Engineer: The site on profilin mixes lysines and arginines with hydrophobic and uncharged polar side chains, much of it along helices. How does a binder cover the greasy parts while accommodating the charges beside them?

The target sequence is MDPGPDTIFHLGCTTSVQLQTCPSCVCREASLGVDNISPPKDKVKMNQLQNLLHDALISTEHVEHCCILRRKDVSLRASSVGFTLYQDQIQMFVDAFKNPPQTREDGLYFEDRHYKCVRADKNAVYAKCGKRGLVIVRTGSLLIVGTYNDNMYPSVCVEAVEKLADYFKEKGK

The starting design, a 73-residue minibinder, is SFMMDMYKRMNEENRKQMWELFEEERGKFSSRLRSIIDKYANYGSKADRLRKFAEEVKDDKEINKDLFDFFID

Modelled complex:
């Protein structure tokens, strides 16, 4: 039987992924004694940015997963619930902007898929693998990342991510 | 404003936690922002303090930029 999401993570906080699985989870960052991977202050900020991501992007029903990265230190500021990202993936998103012609030629590798680049310039990188896609939009200091799957319209995902990026630009970044 | 937009998305527990964060991180803020935080330090509940703070700063572009920077950092 396929264990499914509810079987693996039913109680578990088993992975201790407090940033991405449960914004209000009582797992307390410390499922293992050393308390948290980040201090409580970062969790409070991350939770509020996660709420924003869900309200602005996930609620459209055309963004499967999303996150906010800071380019300067290559750090994850927030992600939608269930979107697990590792440092090498975050680095790849930032690196995609370093040489747009090379990114257009090579595409992106993400979650064992090769996404062919449709656009890469100083402001955005769009890439597709079949009906799945990645949308990465740069603000002054941030990247806003959205994904879509084969049940979603790419144009709606792009529009939503671009609109949120514009909101951040207008608010100061 | 950024602060008011964030405030509207918070439930009461989120508002309490945010105010506690402002108190804890108070030293990172400008003297003007700190003075506004201190102004409400004994007002009502922590959620009430955050509401008063958000209302006071809602049109202050400089403070809202500082708060946005704080959230992203």
């Amino acid at each position: 039987m396929d264990p499914g999401p509810d079987t693996i993570f039913h109680l578990g906080c088993t992975t201790s992924v407090q940033l991405q699985t449960c914004p209000s989870c009582v797992c307390r960052e410390a499922s293992l004694g050393v308390d948290n991977i980040s201090p409580p202050k970062d969790k409070v900020k991350m939770n509020q940015l996660q709420n924003l991501l869900h309200d602005a992007l996930i609620s459209t029903e055309h963004v499967e997963h999303c996150c906010i990265l800071r380019r300067k230190d290559v750090s994850l500021r927030a992600s939608s619930v269930g979107f697990t990202l590792y440092q090498d993936q975050i680095q790849m998103f930032v690196d995609a902007f370093k040489n747009p012609p090379q990114t257009r030629e090579d595409g992106l590798y993400f979650e064992d898929r090769h996404y062919k680049c449709v656009r890469a310039d100083k402001n955005a990188v769009y890439a597709k693998c079949g009906k799945r896609g990645l949308v990465i939009v740069r603000t002054g200091s941030l990247l806003i990342v959205g994904t879509y799957n084969d049940n979603m319209y790419p144009s709606v995902c792009v529009e939503a991510v671009e609109k949120l990026a514009d909101y951040f630009k207008e608010k100061g970044k | 404003s950024f602060m008011m937009d964030m405030y509207k998305r918070m439930n009461e527990e989120n508002r309490k936690q945010m105010w506690e964060l402002f108190e804890e991180e108070r030293g990172k803020f400008s003297s003007r922002l700190r003075s506004i935080i201190d102004k409400y330090a004994n007002y009502g509940s922590k959620a009430d303090r955050l509401r008063k703070f958000a209302e006071e700063v809602k049109d202050d572009k400089e403070i809202n930029k500082d708060l946005f920077d704080f959230f992203i950092d």

Analyst: The structures and binding effects here are all computed, not measured, and may be mistaken. The binder's first two helices lie along the target helix bearing Lys41, Lys45 and Gln48, while its last helix and tail reach the target's Arg70, Arg77 and Lys173. Each candidate is compared with the running best, initially the starting design.

Engineer: Is the candidate with asparagine in place of the binder's Phe2 a stronger binder than the running best?

Analyst: No, it is predicted to be weaker. Phe2, in the first helix, only grazes the target's Tyr167 and Lys171, and asparagine makes no lasting contact. The binder's Arg9 also slips off the target's Leu52, so the ring may help position this helix.

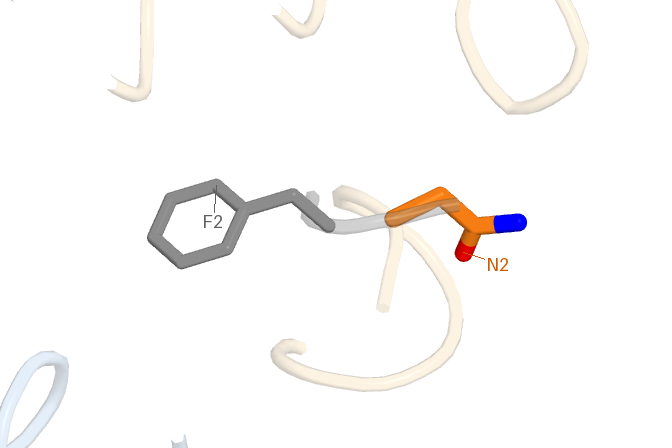
Asparagine in place of Phe2, with the old binder overlaid on the new pose, the old side chain gray and the new one orange; target residues, blue in these close-ups, are too distant to appear. In every panel, a dashed line is a polar contact in that particular model; the text follows the consensus of the predictions, so the two can differ.

Engineer: Which direction does affinity move with methionine in place of the binder's Phe71?

Analyst: Sharply upward, in the prediction. Both side chains, in the last helix, rest against the target's Lys45 and Gln48, so the list of partners doesn't explain the gain. A flexible methionine may fit against them better than a rigid ring does. This candidate becomes the running best.

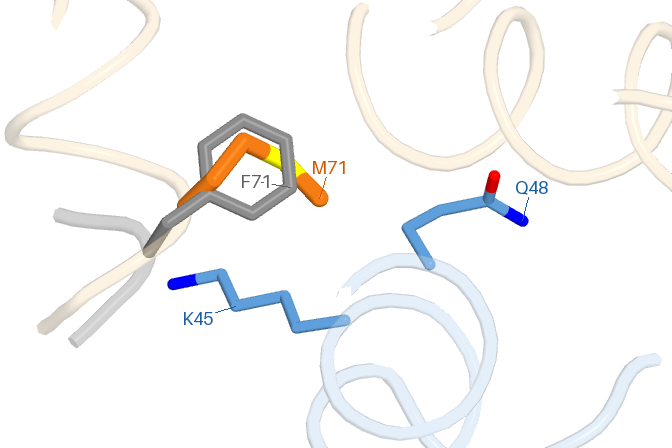
Methionine in place of Phe71, with the target's Lys45 and Gln48.

Engineer: Should I expect phenylalanine in place of the binder's Asp69 to leave binding intact, or change it?

Analyst: Expect a large change for the worse. Asp69, also in the last helix, forms a salt bridge with the target's Lys173. Phenylalanine still touches that lysine but cannot pair with its charge, which probably accounts for the loss.

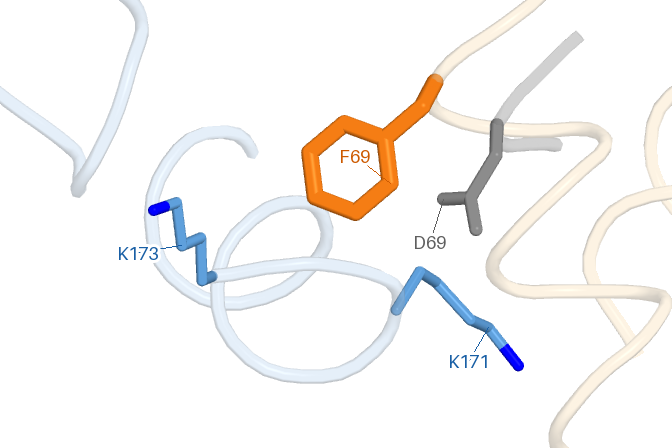
Phenylalanine in place of Asp69, with the target's Lys171 and Lys173.

Engineer: Briefly: histidine in place of the binder's Met10, and binding?

Analyst: It impairs predicted binding. Met10, in the loop after the first helix, lies against the target's Gln48. Histidine touches and hydrogen-bonds to both Gln48 and the target's Asn51. Those bonds may not repay the cost of stripping water from polar groups.

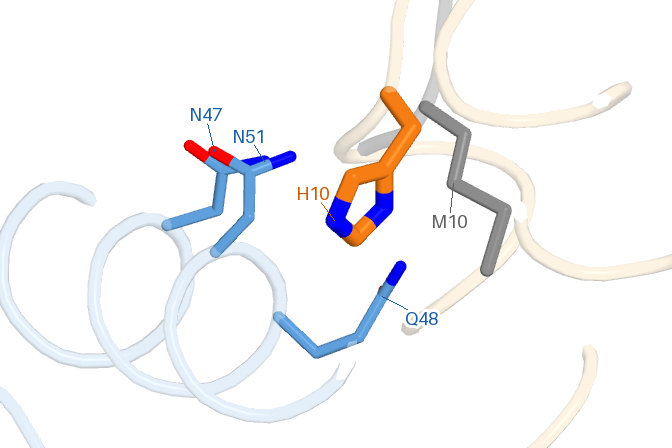
Histidine in place of Met10, with the target's Asn47, Gln48 and Asn51.

Engineer: With tryptophan in place of the binder's Asp69, does the binder become less sticky?

Analyst: Yes, far less sticky in the model. Tryptophan covers the target's Gly172 and Lys173 and hydrogen-bonds to the backbone of its Lys171, but the salt bridge is gone. The added surface apparently cannot replace the charge pair.

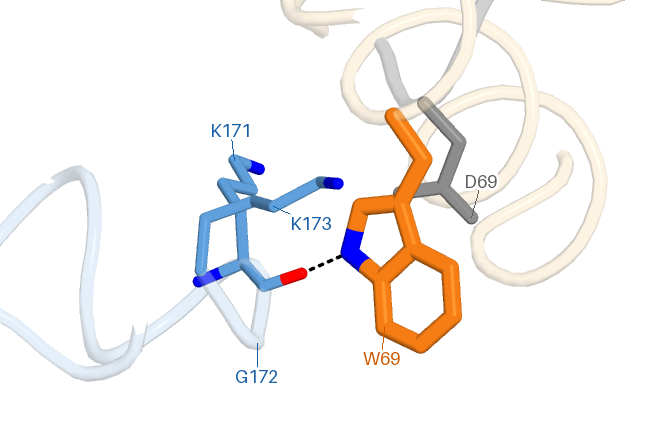
Tryptophan in place of Asp69, with the target's Lys171, Gly172 and Lys173.

Engineer: Does isoleucine in place of the binder's Gln17 make a stronger binder than the running best?

Analyst: No, the two are predicted to be about equivalent. Gln17, in the second helix, meets the target's Pro39, and isoleucine adds its Lys41 and Val44. However, the binder's Leu21 loses Val44 and its Met18 loses the target's Gln48, so gains and losses may cancel. The swap is not kept.

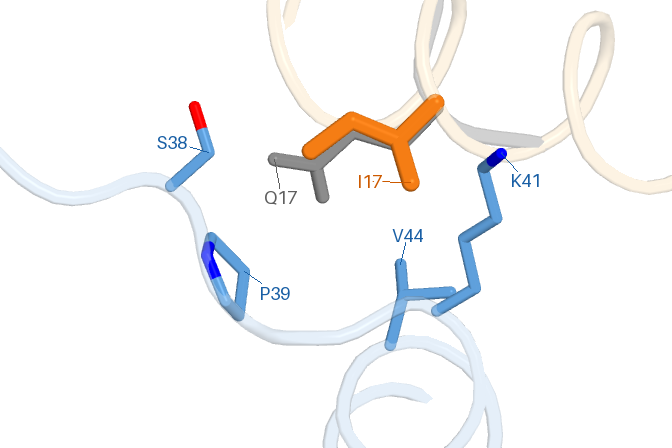
Isoleucine in place of Gln17, with the old binder overlaid on the new pose and the target's Ser38, Pro39, Lys41 and Val44.

Engineer: Which way does affinity go with leucine in place of the binder's Phe2?

Analyst: Steeply downward, as computed. Leucine brushes the target's Tyr167 but no longer its Lys171, and the binder's Arg9 loses the target's Asn51 and Leu52. Asparagine also disturbs Arg9, which suggests that the ring supports the helix in a way that hydrophobicity alone does not.

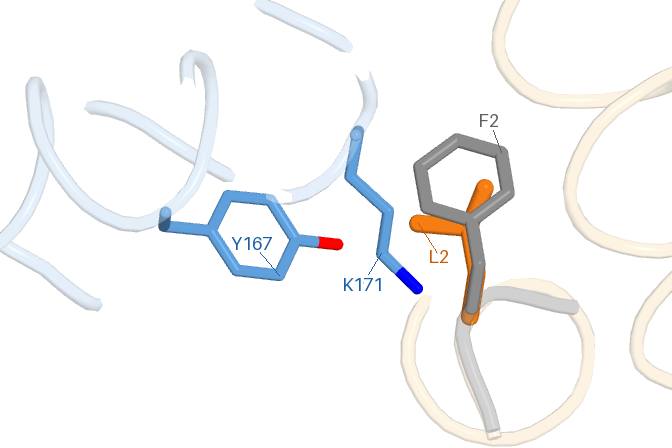
Leucine in place of Phe2, with the target's Tyr167 and Lys171.

Engineer: Would tyrosine in place of the binder's Asn14 leave binding intact?

Analyst: No, it is predicted to make binding much worse. Asn14, in the second helix, skims the target's Gln48 and Asn51. Tyrosine instead leans on the target's Asn47 and hydrogen-bonds to it, while the binder's Gln17 loses the target's Pro39. The ring may be too bulky for this spot.

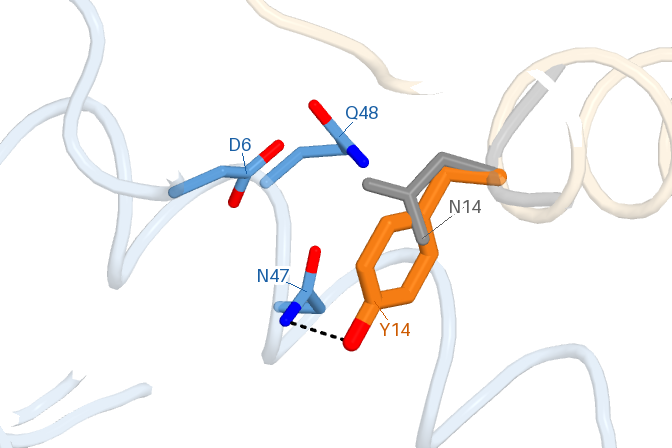
Tyrosine in place of Asn14, with the old binder overlaid on the new pose and the target's Asp6, Asn47 and Gln48.

Engineer: In brief, what does isoleucine in place of the binder's Phe68 do to binding?

Analyst: It has essentially no predicted effect. From the last helix, either side chain contacts the target's Phe168, Lys171 and Lys173. Hydrophobic cover seems sufficient here, aromatic or not. The running best keeps Phe68.

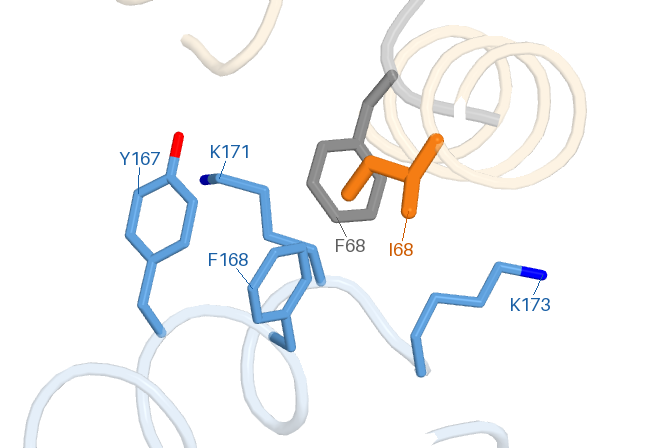
Isoleucine in place of Phe68, with the target's Tyr167, Phe168, Lys171 and Lys173.

Engineer: Does tyrosine in place of the binder's Glu20 make it less sticky?

Analyst: No, it is modelled as about equally sticky. Glu20, in the second helix, just reaches Ser38 in a target loop, and tyrosine settles against it more fully. A small polar residue probably offers the ring little to bury. Glu20 stays.

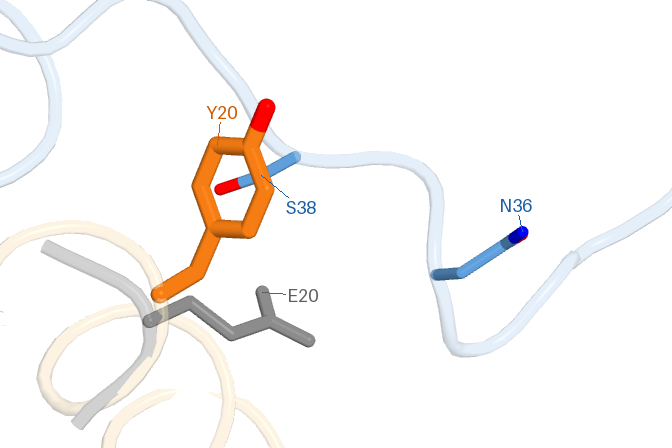
Tyrosine in place of Glu20, with the target's Asn36 and Ser38.

Engineer: Is the candidate with histidine in place of the binder's Arg9 stronger than the running best?

Analyst: No, its predicted binding is weaker. Arg9 stretches from the first helix across the target's Asn51 and Leu52 to form a salt bridge with its Asp55. Histidine, shorter and mostly neutral, retains only Asp55, through a hydrogen bond. Both reach and charge probably matter.

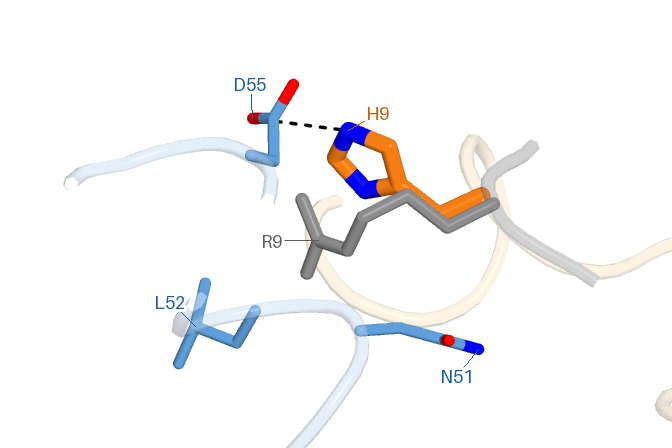
Histidine in place of Arg9, with the target's Asn51, Leu52 and Asp55.

Engineer: Where does affinity move with leucine in place of the binder's Phe70?

Analyst: Nowhere much; the prediction stays put. Both residues, in the last helix, lie against the target's Lys45 and hydrogen-bond to it through the backbone. That bond needs no ring, which may explain the tolerance. Phe70 remains.

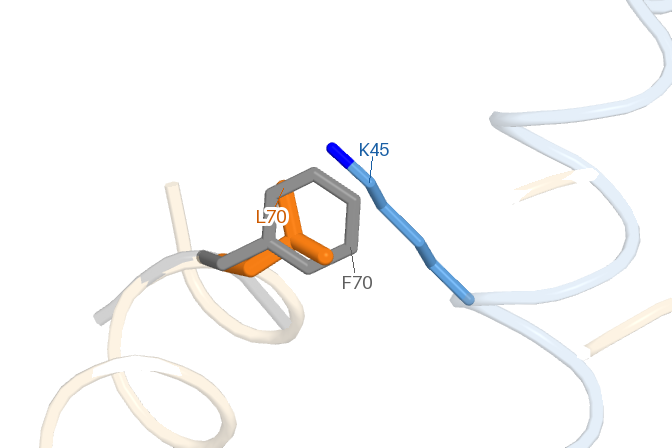
Leucine in place of Phe70, with the target's Lys45.

Engineer: Should I expect leucine in place of the binder's Asp69 to preserve binding, or change it?

Analyst: Expect it to change greatly for the worse. Leucine gives up the target's Lys173 and only brushes its Gly172, and the binder's Phe68 loses Lys173 too. Phenylalanine, tryptophan and leucine all remove the salt bridge, making that the likeliest common cause.

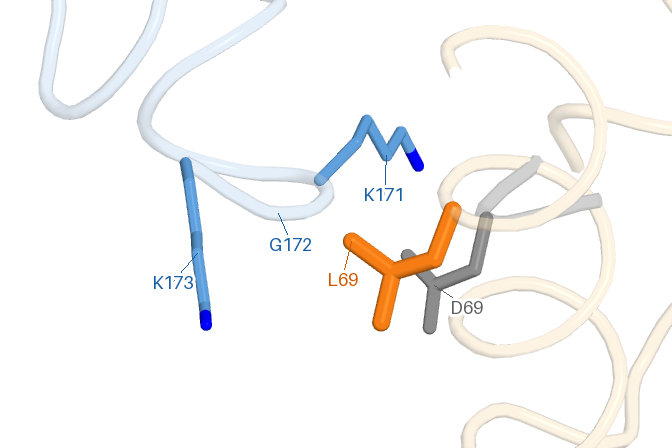
Leucine in place of Asp69, with the target's Lys171, Gly172 and Lys173.

Engineer: Briefly: tryptophan in place of the binder's Gln17?

Analyst: It improves predicted binding. Tryptophan keeps glutamine's contact with the target's Pro39 and adds its Val44. Isoleucine reaches both too, without benefit, so the broad ring may cover them better, and it does so without costing the binder's Leu21 its contact. Near the tail, the binder's Met71 also gains a backbone hydrogen bond to the target's Arg77, as the binder's Asp73 trades that partner for the target's Arg70. This is the new running best, carrying Trp17 and Met71.

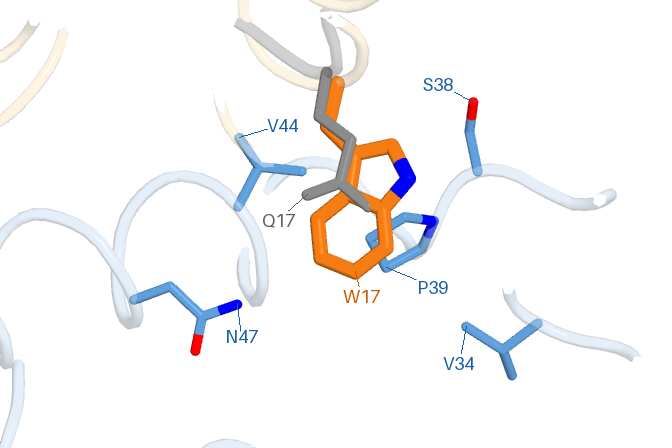
Tryptophan in place of Gln17, with the target's Val34, Ser38, Pro39, Val44 and Asn47.

Engineer: With glutamine in place of the binder's Asn14, does the binder become less sticky?

Analyst: No, it is predicted to become stickier. Glutamine still skims the target's Gln48 and Asn51 and now also its Asn47, while the binder's Trp17 gains the target's Ser38. These light contacts explain little, but a slim, flexible amide may add reach without tyrosine's bulk. Gln14 joins the running best.

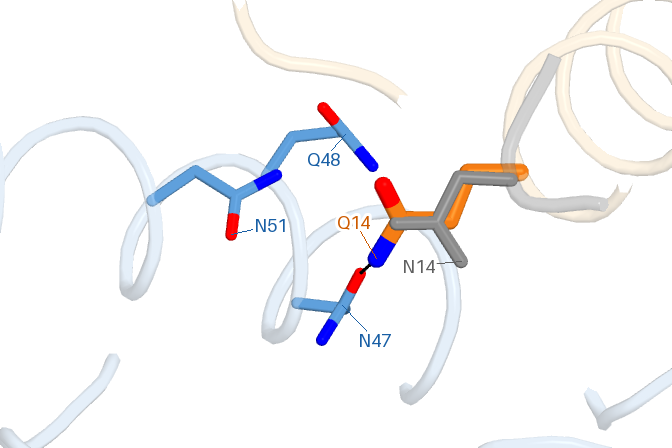
Glutamine in place of Asn14, with the target's Asn47, Gln48 and Asn51.

Engineer: Does histidine in place of the binder's Met6 give a stronger binder than the running best?

Analyst: No, a much weaker one in the prediction. Both side chains, in the first helix, touch the target's Gln48, so the contacts don't account for the drop. As at the binder's position 10, a rigid polar ring may be a poor substitute for flexible, nonpolar methionine.

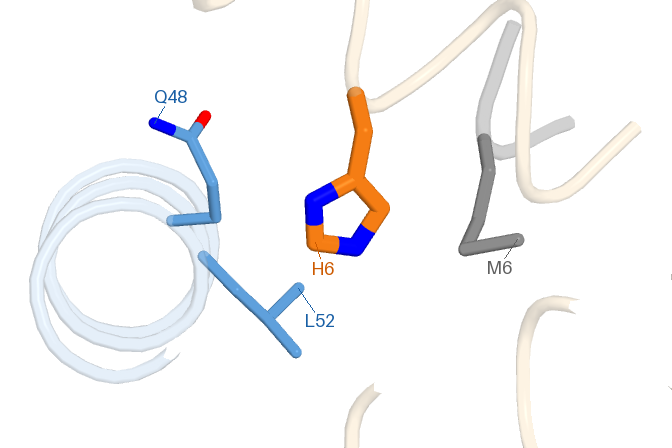
Histidine in place of Met6, with the target's Gln48 and Leu52.

Engineer: Which direction does affinity take with tyrosine in place of the binder's Glu25?

Analyst: Far downward, as modelled. Glu25, in the second helix, forms a salt bridge with the target's Lys41. Tyrosine still lies against the lysine but offers no opposite charge, the probable reason for the loss.

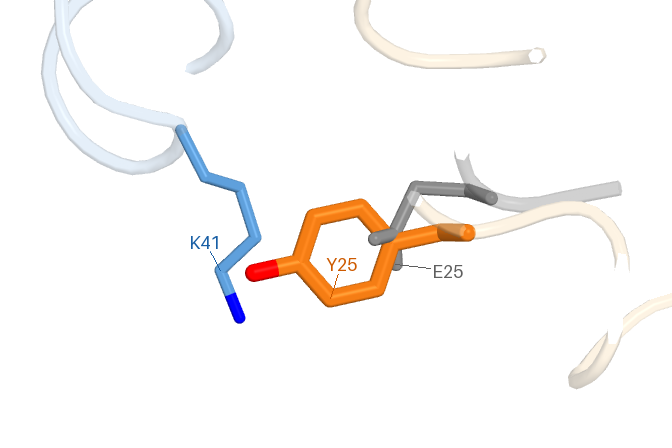
Tyrosine in place of Glu25, with the target's Lys41.

Engineer: Which design is best overall?

Analyst: The one carrying Gln14, Trp17 and Met71. It is predicted to bind far better than the starting design, and its modelled interface is a confident one.

Its sequence is SFMMDMYKRMNEEQRKWMWELFEEERGKFSSRLRSIIDKYANYGSKADRLRKFAEEVKDDKEINKDLFDFMID

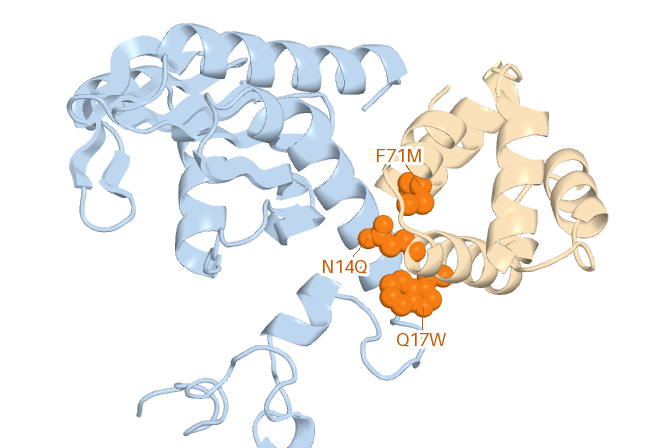
The whole final complex, with the target pale blue, the binder pale orange and the side chains that differ from the start as orange spheres.

Engineer: So what does this target want from a binder?

Analyst: The predictions favor keeping the binder's Asp69, Glu25 and Arg9 opposite the target's Lys173, Lys41 and Asp55, respectively. Around the target's Gln48, they favor flexible methionines at binder positions 6, 10 and 71, with a slim glutamine nearby at 14. They favor the binder's broad Trp17 over the target's Pro39 and Val44, and its Phe2 despite that ring's light contact.

Binder positions 68 and 70 tolerate the aliphatic side chains tried, and position 20 accepts glutamate or tyrosine. The binder's Leu21 and Ile72 also cover hydrophobic parts of the target, though neither is tested. The predictions argue against trading a salt bridge for bulk, putting histidine at binder position 6 or 10 or tyrosine at 14, and assuming that an extra hydrogen bond means tighter binding.